Student: The target is a bacterial winged helix-turn-helix domain-containing protein.

Target sequence: MEKKNNDKEKLKALRQERAAYIENAREKIKTNNKLFKKIKAQIKDQAMTIPQIALEIKEPASKVLVYVSGLKKFGMAVEKEKDGDYYKYQLSSTD

Starting minibinder: SEASELLEKAIEAAVNLKLSKKDPEIYKISLKFLREIIEPPPHPDKKIRMAYPNVWMIVKQGL

Folding the sequences together gives this model.
């Protein structure tokens, strides 16, 4: 009886840990959507460098780089001309 | 919707990666599954493709 109850408590704890990870991932989906939208709004009608985007949306450039890399990976942002050592990025006009 | 299902699969992959750190065999299986999620073939529906950057980001954030 005691060991059977301990196994139920361990199983409940594992389910709660998994549920916490799932909820955390769902919150990250919402946060990521907000960041993608902010970035897309900046580069929809104009090309901008990563530092320029970061300044406008008040986020670290290193963070913005990862999000823009994701947009580029899937063809939603394209590299335009260089501005110094930095490429400018703009939303793709496909669609 | 199909976009919602894709995001749920991405959540599942990220959670499995978190839990797989305790088991090397689960980690190997998780990496094979992960490749198809983070490098999906092009989808004809734009609404599905628009979810791809977030799917990719969620998996990266779970690593």
């Amino acid at each position: 009886m005691e060991k059977k109850n301990n196994d139920k408590e361990k199983l409940k704890a594992l389910r709660q840990e998994r549920a916490a990870y799932i909820e955390n991932a769902r919150e990250k989906i919402k946060t990521n959507n907000k960041l993608f939208k902010k970035i897309k709004a900046q580069i929809k009608d104009q090309a901008m460098t990563i530092p320029q985007i970061a300044l406008e949306i008040k986020e670290p450039a290193s963070k913005v780089l990862v999000y823009v890399s994701g947009l580029k990976k899937f063809g939603m942002a394209v590299e335009k001309e260089k501005d110094g050592d930095y490429y400018k990025y703009q939303l793709s006009s496909t669609d | 919707s199909e976009a919602s299902e894709l995001l749920e699969k991405a959540i599942e992959a990220a959670v499995n990666l978190k839990l797989s750190k305790k088991d090397p065999e689960i980690y190997k299986i998780s990496l094979k599954f992960l490749r198809e999620i983070i490098e999906p073939p092009p989808h004809p529906d734009k609404k599905i493709r628009m979810a791809y950057p977030n799917v990719w980001m969620i998996v990266k954030q779970g690593l």

Tutor: Every structure and binding outcome here comes from computation, not experiment.

Student: What happens with L19I and I38V together?

Tutor: The candidate is predicted to bind worse. In the binder's first helix, Leu19 lies against the target's Glu17 and Tyr21, whereas Ile19 meets Arg18 and Tyr21. Position 38, in the second helix, only grazes the target's Lys73 and Phe74 with either side chain. Neither swap can be blamed alone.

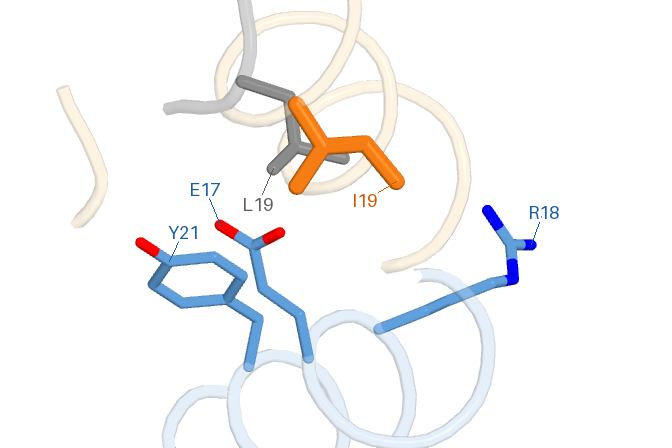
L19I beside the target's Glu17, Arg18 and Tyr21, with the old side chain gray, the new one orange and target residues blue. These views use one predicted model apiece and draw its polar contacts as dashes; the description keeps to bonds found in a majority of the models.

Student: And L19N?

Tutor: That is a large predicted loss, with no reliable pose to inspect. Asparagine is small and polar, and may not replace leucine's cover over the target's Tyr21 ring.

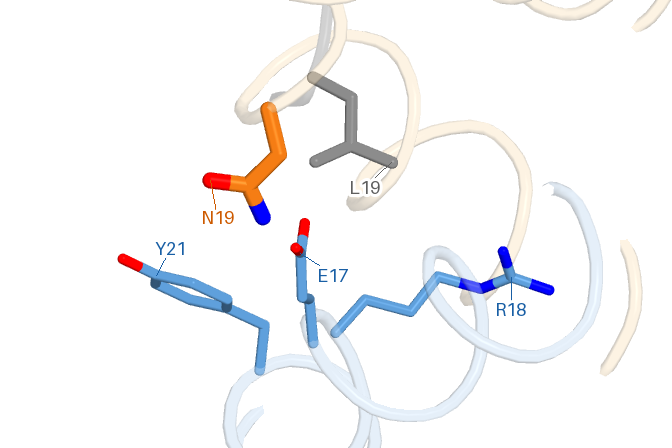
L19N with the target's Glu17, Arg18 and Tyr21.

Student: What about M57N, in the third helix?

Tutor: By the model, it is far less likely to bind. Met57 nestles against the target's Asn32, Val66 and Tyr67. The candidate's placement is uncertain, but asparagine presumably lacks the length and nonpolar surface to fill that space.

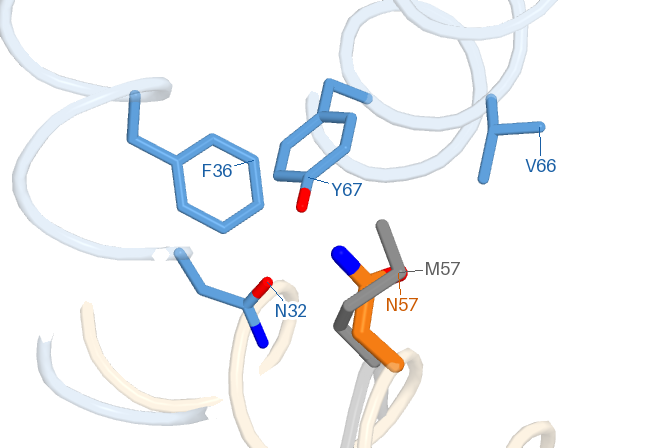
M57N with the target's Asn32, Phe36, Val66 and Tyr67.

Student: How do E8D and N54Y fare together?

Tutor: They are expected to hurt. The binder's Glu8 forms a salt bridge with the target's Arg26, while its Asn54 hydrogen-bonds to the target's Asn32, Asn33 and Ile29 backbone. Aspartate might fall short and tyrosine might crowd that polar site, but the candidate has no dependable pose and the effects cannot be separated.

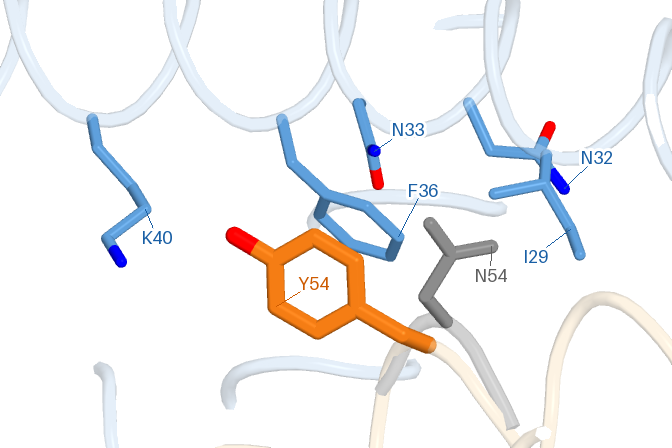
N54Y with the target's Ile29, Asn32, Asn33, Phe36 and Lys40.

Student: What does L7A do?

Tutor: It is inferior by the score. Ala7 still touches the target's Ile29, as Leu7 does, but a lone methyl group probably buries less of it. The binder's Asn54 also stops packing against the target's Asn32.

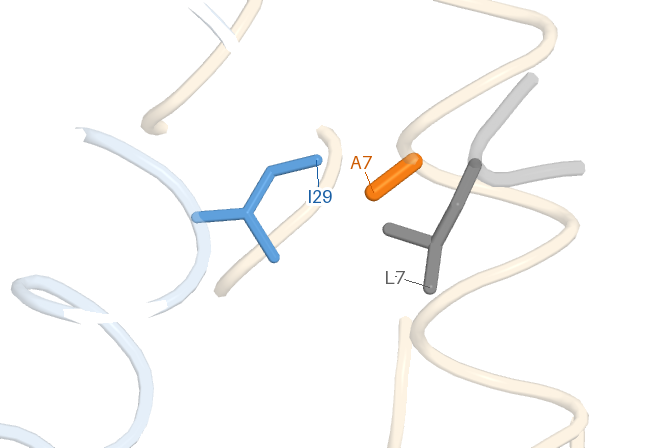
L7A with the target's Ile29.

Student: And I58Y?

Tutor: The model makes it less likely to bind. Ile58, in the third helix, rests on the target's Lys28 and Ile29. The ring may be too bulky there, though the model cannot place this candidate with confidence.

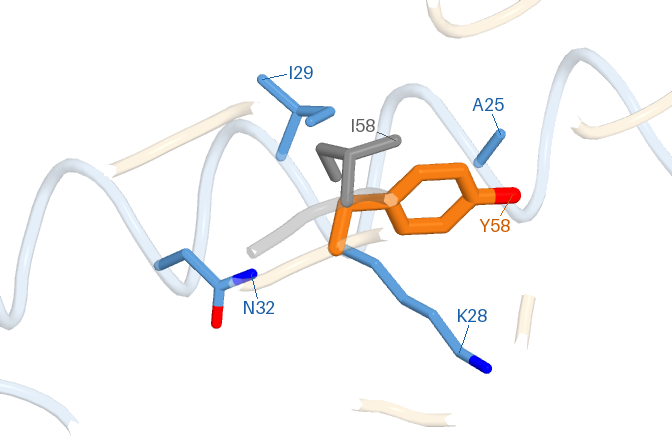
I58Y with the target's Ala25, Lys28, Ile29 and Asn32.

Student: What about N54Q?

Tutor: It is predicted to bind worse. Gln54 keeps the hydrogen bonds to the target's Ile29 backbone and Asn33, and still lies against Phe36, but it loses Asn32. The extra methylene may carry the amide out of position among its close-set partners.

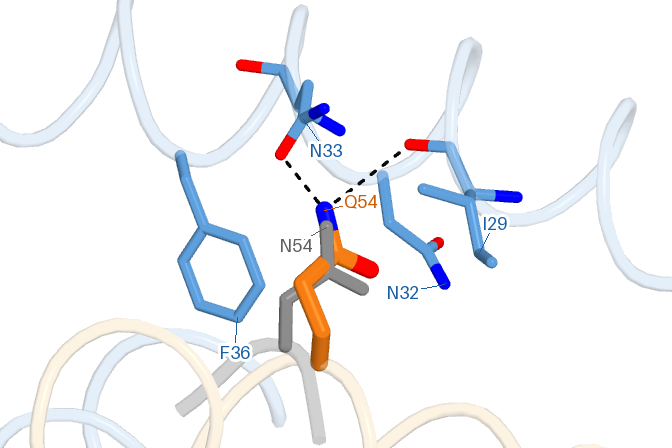
N54Q with the target's Ile29, Asn32, Asn33 and Phe36.

Student: How does E39L, in the second helix, turn out?

Tutor: It brings a predicted loss. Glu39 only brushes the target's Lys73, and Leu39 has no consistent partner. The neighboring binder residue, Pro40, also leaves the target's Phe74. Losing a negative charge near lysine could matter, but such faint contact explains little.

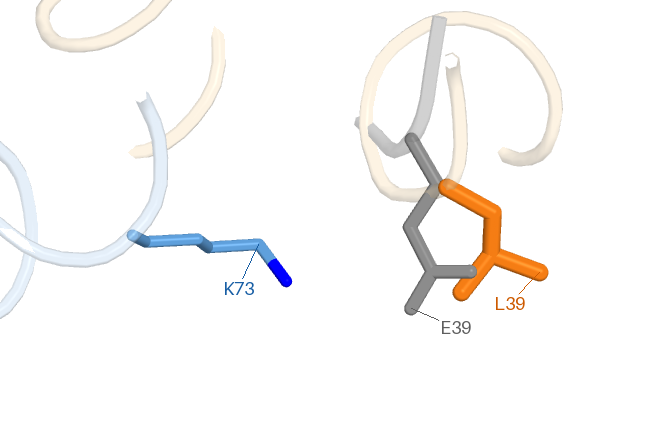
E39L with the target's Lys73.

Student: And K18M with Y52D?

Tutor: The pair is expected to hurt badly, and it yields no trustworthy pose. In the parent, the binder's Lys18 lies on the target's Tyr21, and its Tyr52 on the target's Phe74. A short, charged aspartate seems a poor partner for that ring, but either swap could be responsible.

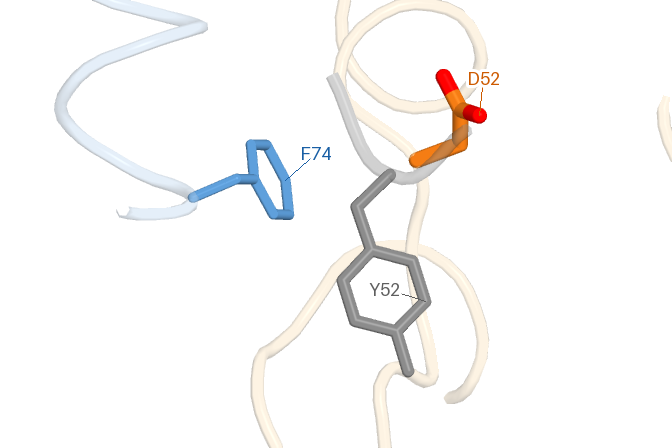
Y52D with the target's Phe74.

Student: What does P53M do?

Tutor: It gives a large predicted gain and becomes the parent. Pro53, in the third helix, sits among the target's Phe36, Leu71, Phe74 and Met76. Met53 keeps them all and reaches Gly70 too. A flexible nonpolar chain probably fills this hydrophobic pocket better, and removing proline may steady the helix. The binder's Pro42 now meets the target's Phe74, and its Arg49 hydrogen-bonds to that residue's backbone, although the first helix sheds some packing.

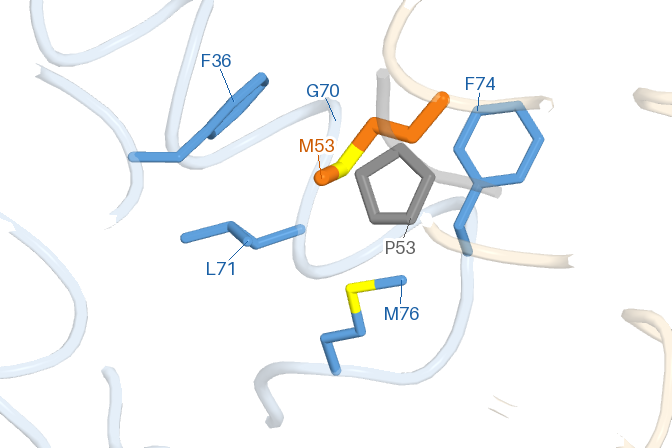
P53M with the target's Phe36, Gly70, Leu71, Phe74 and Met76.

Student: What about L19Q on this parent?

Tutor: By the score, it is inferior. Leu19 now packs against the target's Glu17, Arg18 and Tyr21. Gln19 keeps the latter two and hydrogen-bonds to Glu17 and the Leu14 backbone. The contacts do not explain the drop, though new hydrogen bonds need not repay the cost of taking polar groups out of water.

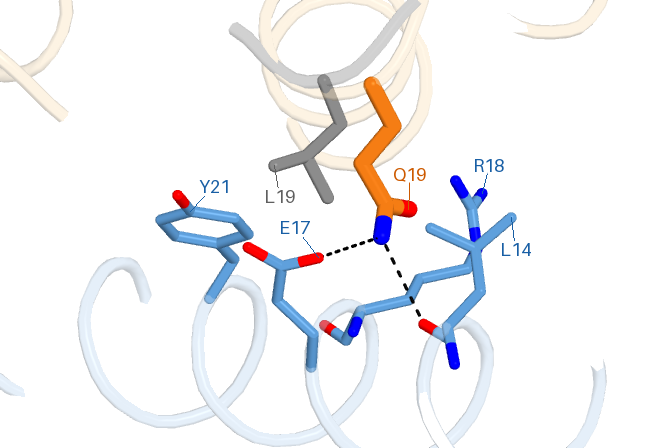
L19Q with the target's Leu14, Glu17, Arg18 and Tyr21.

Student: And Q61N?

Tutor: That candidate is predicted to bind much worse. Near the end of the third helix, Gln61 hydrogen-bonds to the target's Asn32 and Tyr67. Asn61 makes neither bond and merely skims Val66. The chemistry is the same, so reach is the likely problem.

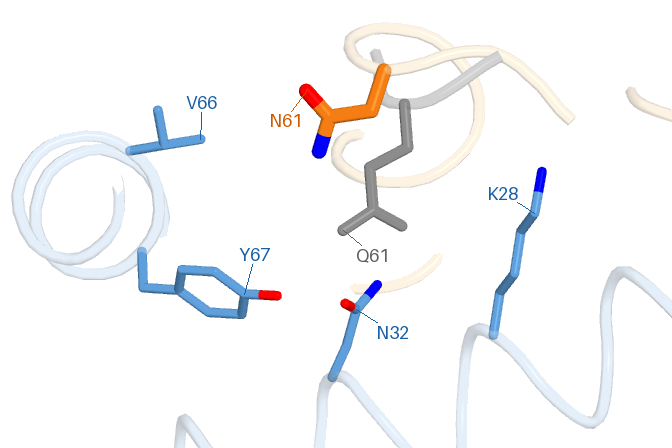
Q61N with the target's Lys28, Asn32, Val66 and Tyr67.

Student: What happens when L19Q is paired with Y52Q?

Tutor: This candidate is more likely to bind, by the model, and both swaps pass into the new parent. Gln19 packs on the target's Arg18 and Tyr21, as leucine does, and trades the Glu17 contact for a hydrogen bond to Arg18. Gln52 takes over tyrosine's contact with the target's Phe74. Since L19Q alone is a predicted loss, Y52Q appears to make the difference, but it may depend on its partner. The contacts at position 52 do not reveal why.

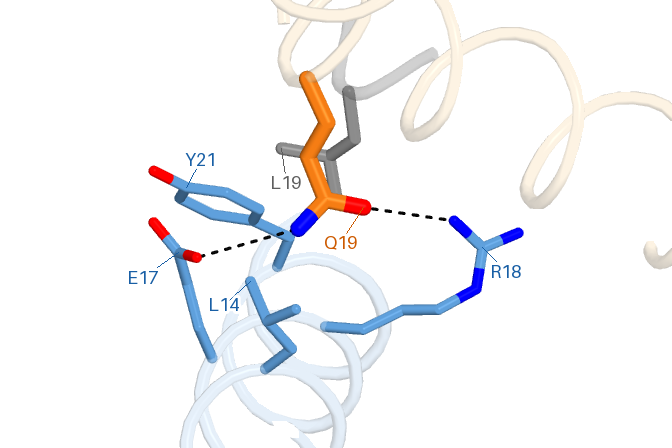
L19Q, from the candidate that also carries Y52Q, with the target's Leu14, Glu17, Arg18 and Tyr21.

Student: How about I58L?

Tutor: The score is about level, so the parent stays. Leu58 holds on to the target's Lys28 but lets go of Ile29. Taken with the tyrosine result, this suggests that a medium aliphatic side chain matters more than its exact branching.

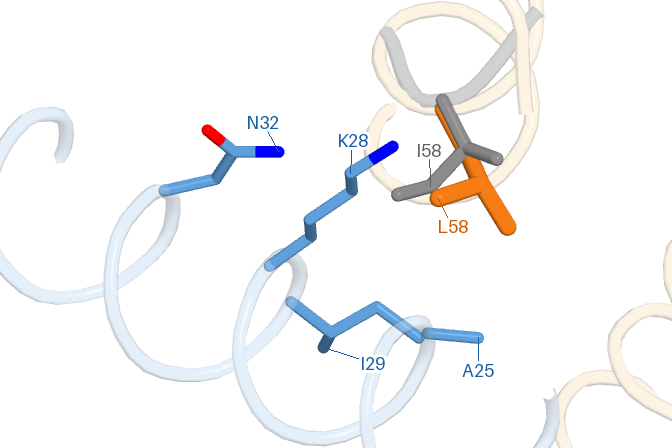
I58L with the target's Ala25, Lys28, Ile29 and Asn32.

Student: And V15I with Q52M?

Tutor: Together they are a predicted loss. Ile15, in the first helix, meets the target's Arg18, Tyr21 and Ile22 just as valine does, and Met52 stays on Phe74. Elsewhere, the binder's Gln19, Met57 and Leu63 lose packing against the target's Tyr21, Asn32 and Ala25, respectively. The added bulk may shift the fit, but which swap does so is unclear.

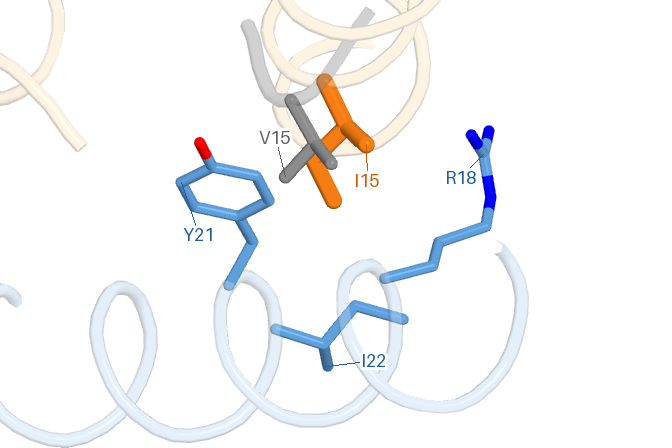
V15I with the target's Arg18, Tyr21 and Ile22.

Student: What does M50Q do?

Tutor: Predicted binding hardly changes, and the swap is not kept. In the third helix, Gln50 preserves methionine's contact with the target's Met76 and adds a hydrogen bond to Asn33. That bond may just offset the lost nonpolar character.

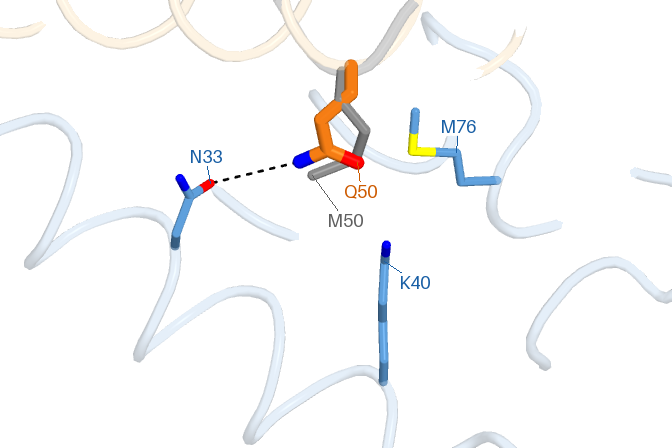
M50Q with the target's Asn33, Lys40 and Met76.

Student: What about N16W and K60W?

Tutor: The model expects them to hurt. In the first helix, Asn16 hydrogen-bonds to the target's Arg18, which Trp16 scarcely reaches. In the third, Trp60 lies on the target's Val66, as lysine already does. Neither ring finds a new partner, and the lost bond is a plausible cause, though the swaps are not tested separately.

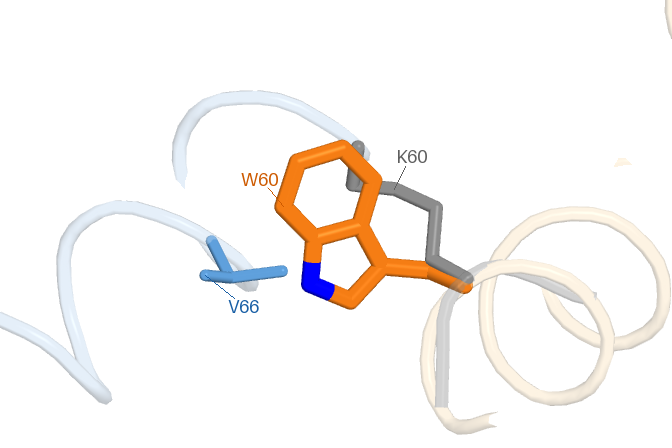
K60W with the target's Val66.

Student: And L63F?

Tutor: It is predicted to bind about as well, so leucine stays. Leu63, at the binder's tail, rests on the target's Ala25, while Phe63 only glances off Lys28. That terminal contact apparently contributes little.

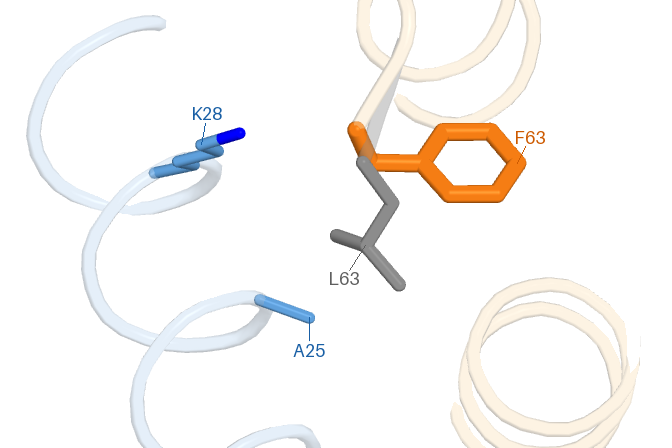
L63F with the target's Ala25 and Lys28.

Student: How does P42Q fare?

Tutor: The candidate is less likely to bind, by the model. Pro42, in the loop before the third helix, packs against the target's Phe74, whereas Gln42 makes only faint contact with Phe74 and Gly75. Proline probably supplies both a compact nonpolar surface and a stiffer loop.

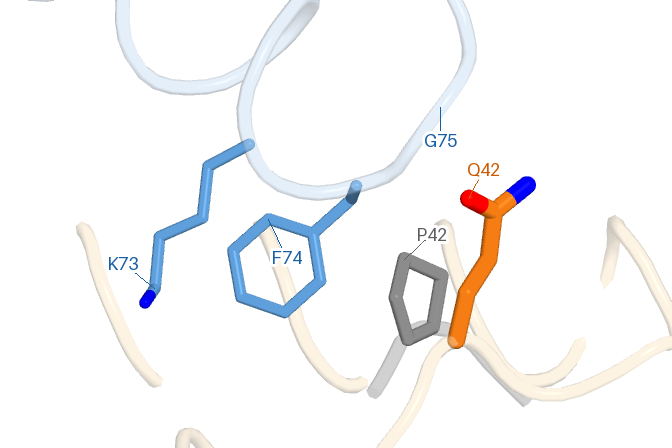
P42Q with the target's Lys73, Phe74 and Gly75.

Student: Which design comes out best overall?

Tutor: The one carrying P53M, L19Q and Y52Q. It is predicted to bind far better than the start, with a confidently modelled interface.

Final minibinder: SEASELLEKAIEAAVNLKQSKKDPEIYKISLKFLREIIEPPPHPDKKIRMAQMNVWMIVKQGL

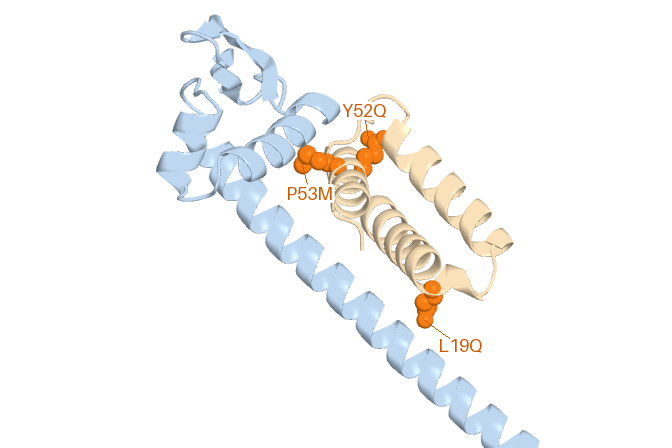
The final complex, with the target pale blue, the binder pale orange and side chains that differ from the start as orange spheres.

Student: So what does this target want from a binder?

Tutor: The predictions favor a third helix anchored by long nonpolar side chains. The binder's Met53 fills the pocket around the target's Phe36, Leu71, Phe74 and Met76, and its Met57 covers the target's Val66 and Tyr67. The binder's Pro42, Arg49, Gln52 and Trp56 gather around the target's Phe74. Alongside, the model prefers amides of particular lengths: asparagine at binder position 54 for the target's Asn33, and glutamine at 61 for its Asn32.

The first helix lays Leu7, Ile11 and Val15 along the target's stretch from Arg18 to Ile29, with Glu8 pairing with the target's Arg26 and Asn16 with its Arg18. Glutamine at binder position 19 is favored only in the company of Gln52.

Binder positions 50, 58 and 63 tolerate the similarly sized replacements tried. The predictions discourage shortening the side chains at 7, 57 and 61, putting asparagine at 19 or tyrosine at 58, lengthening 54, and giving up Glu39 or Pro42. Extra bulk or an extra hydrogen bond does not in itself promise a predicted gain.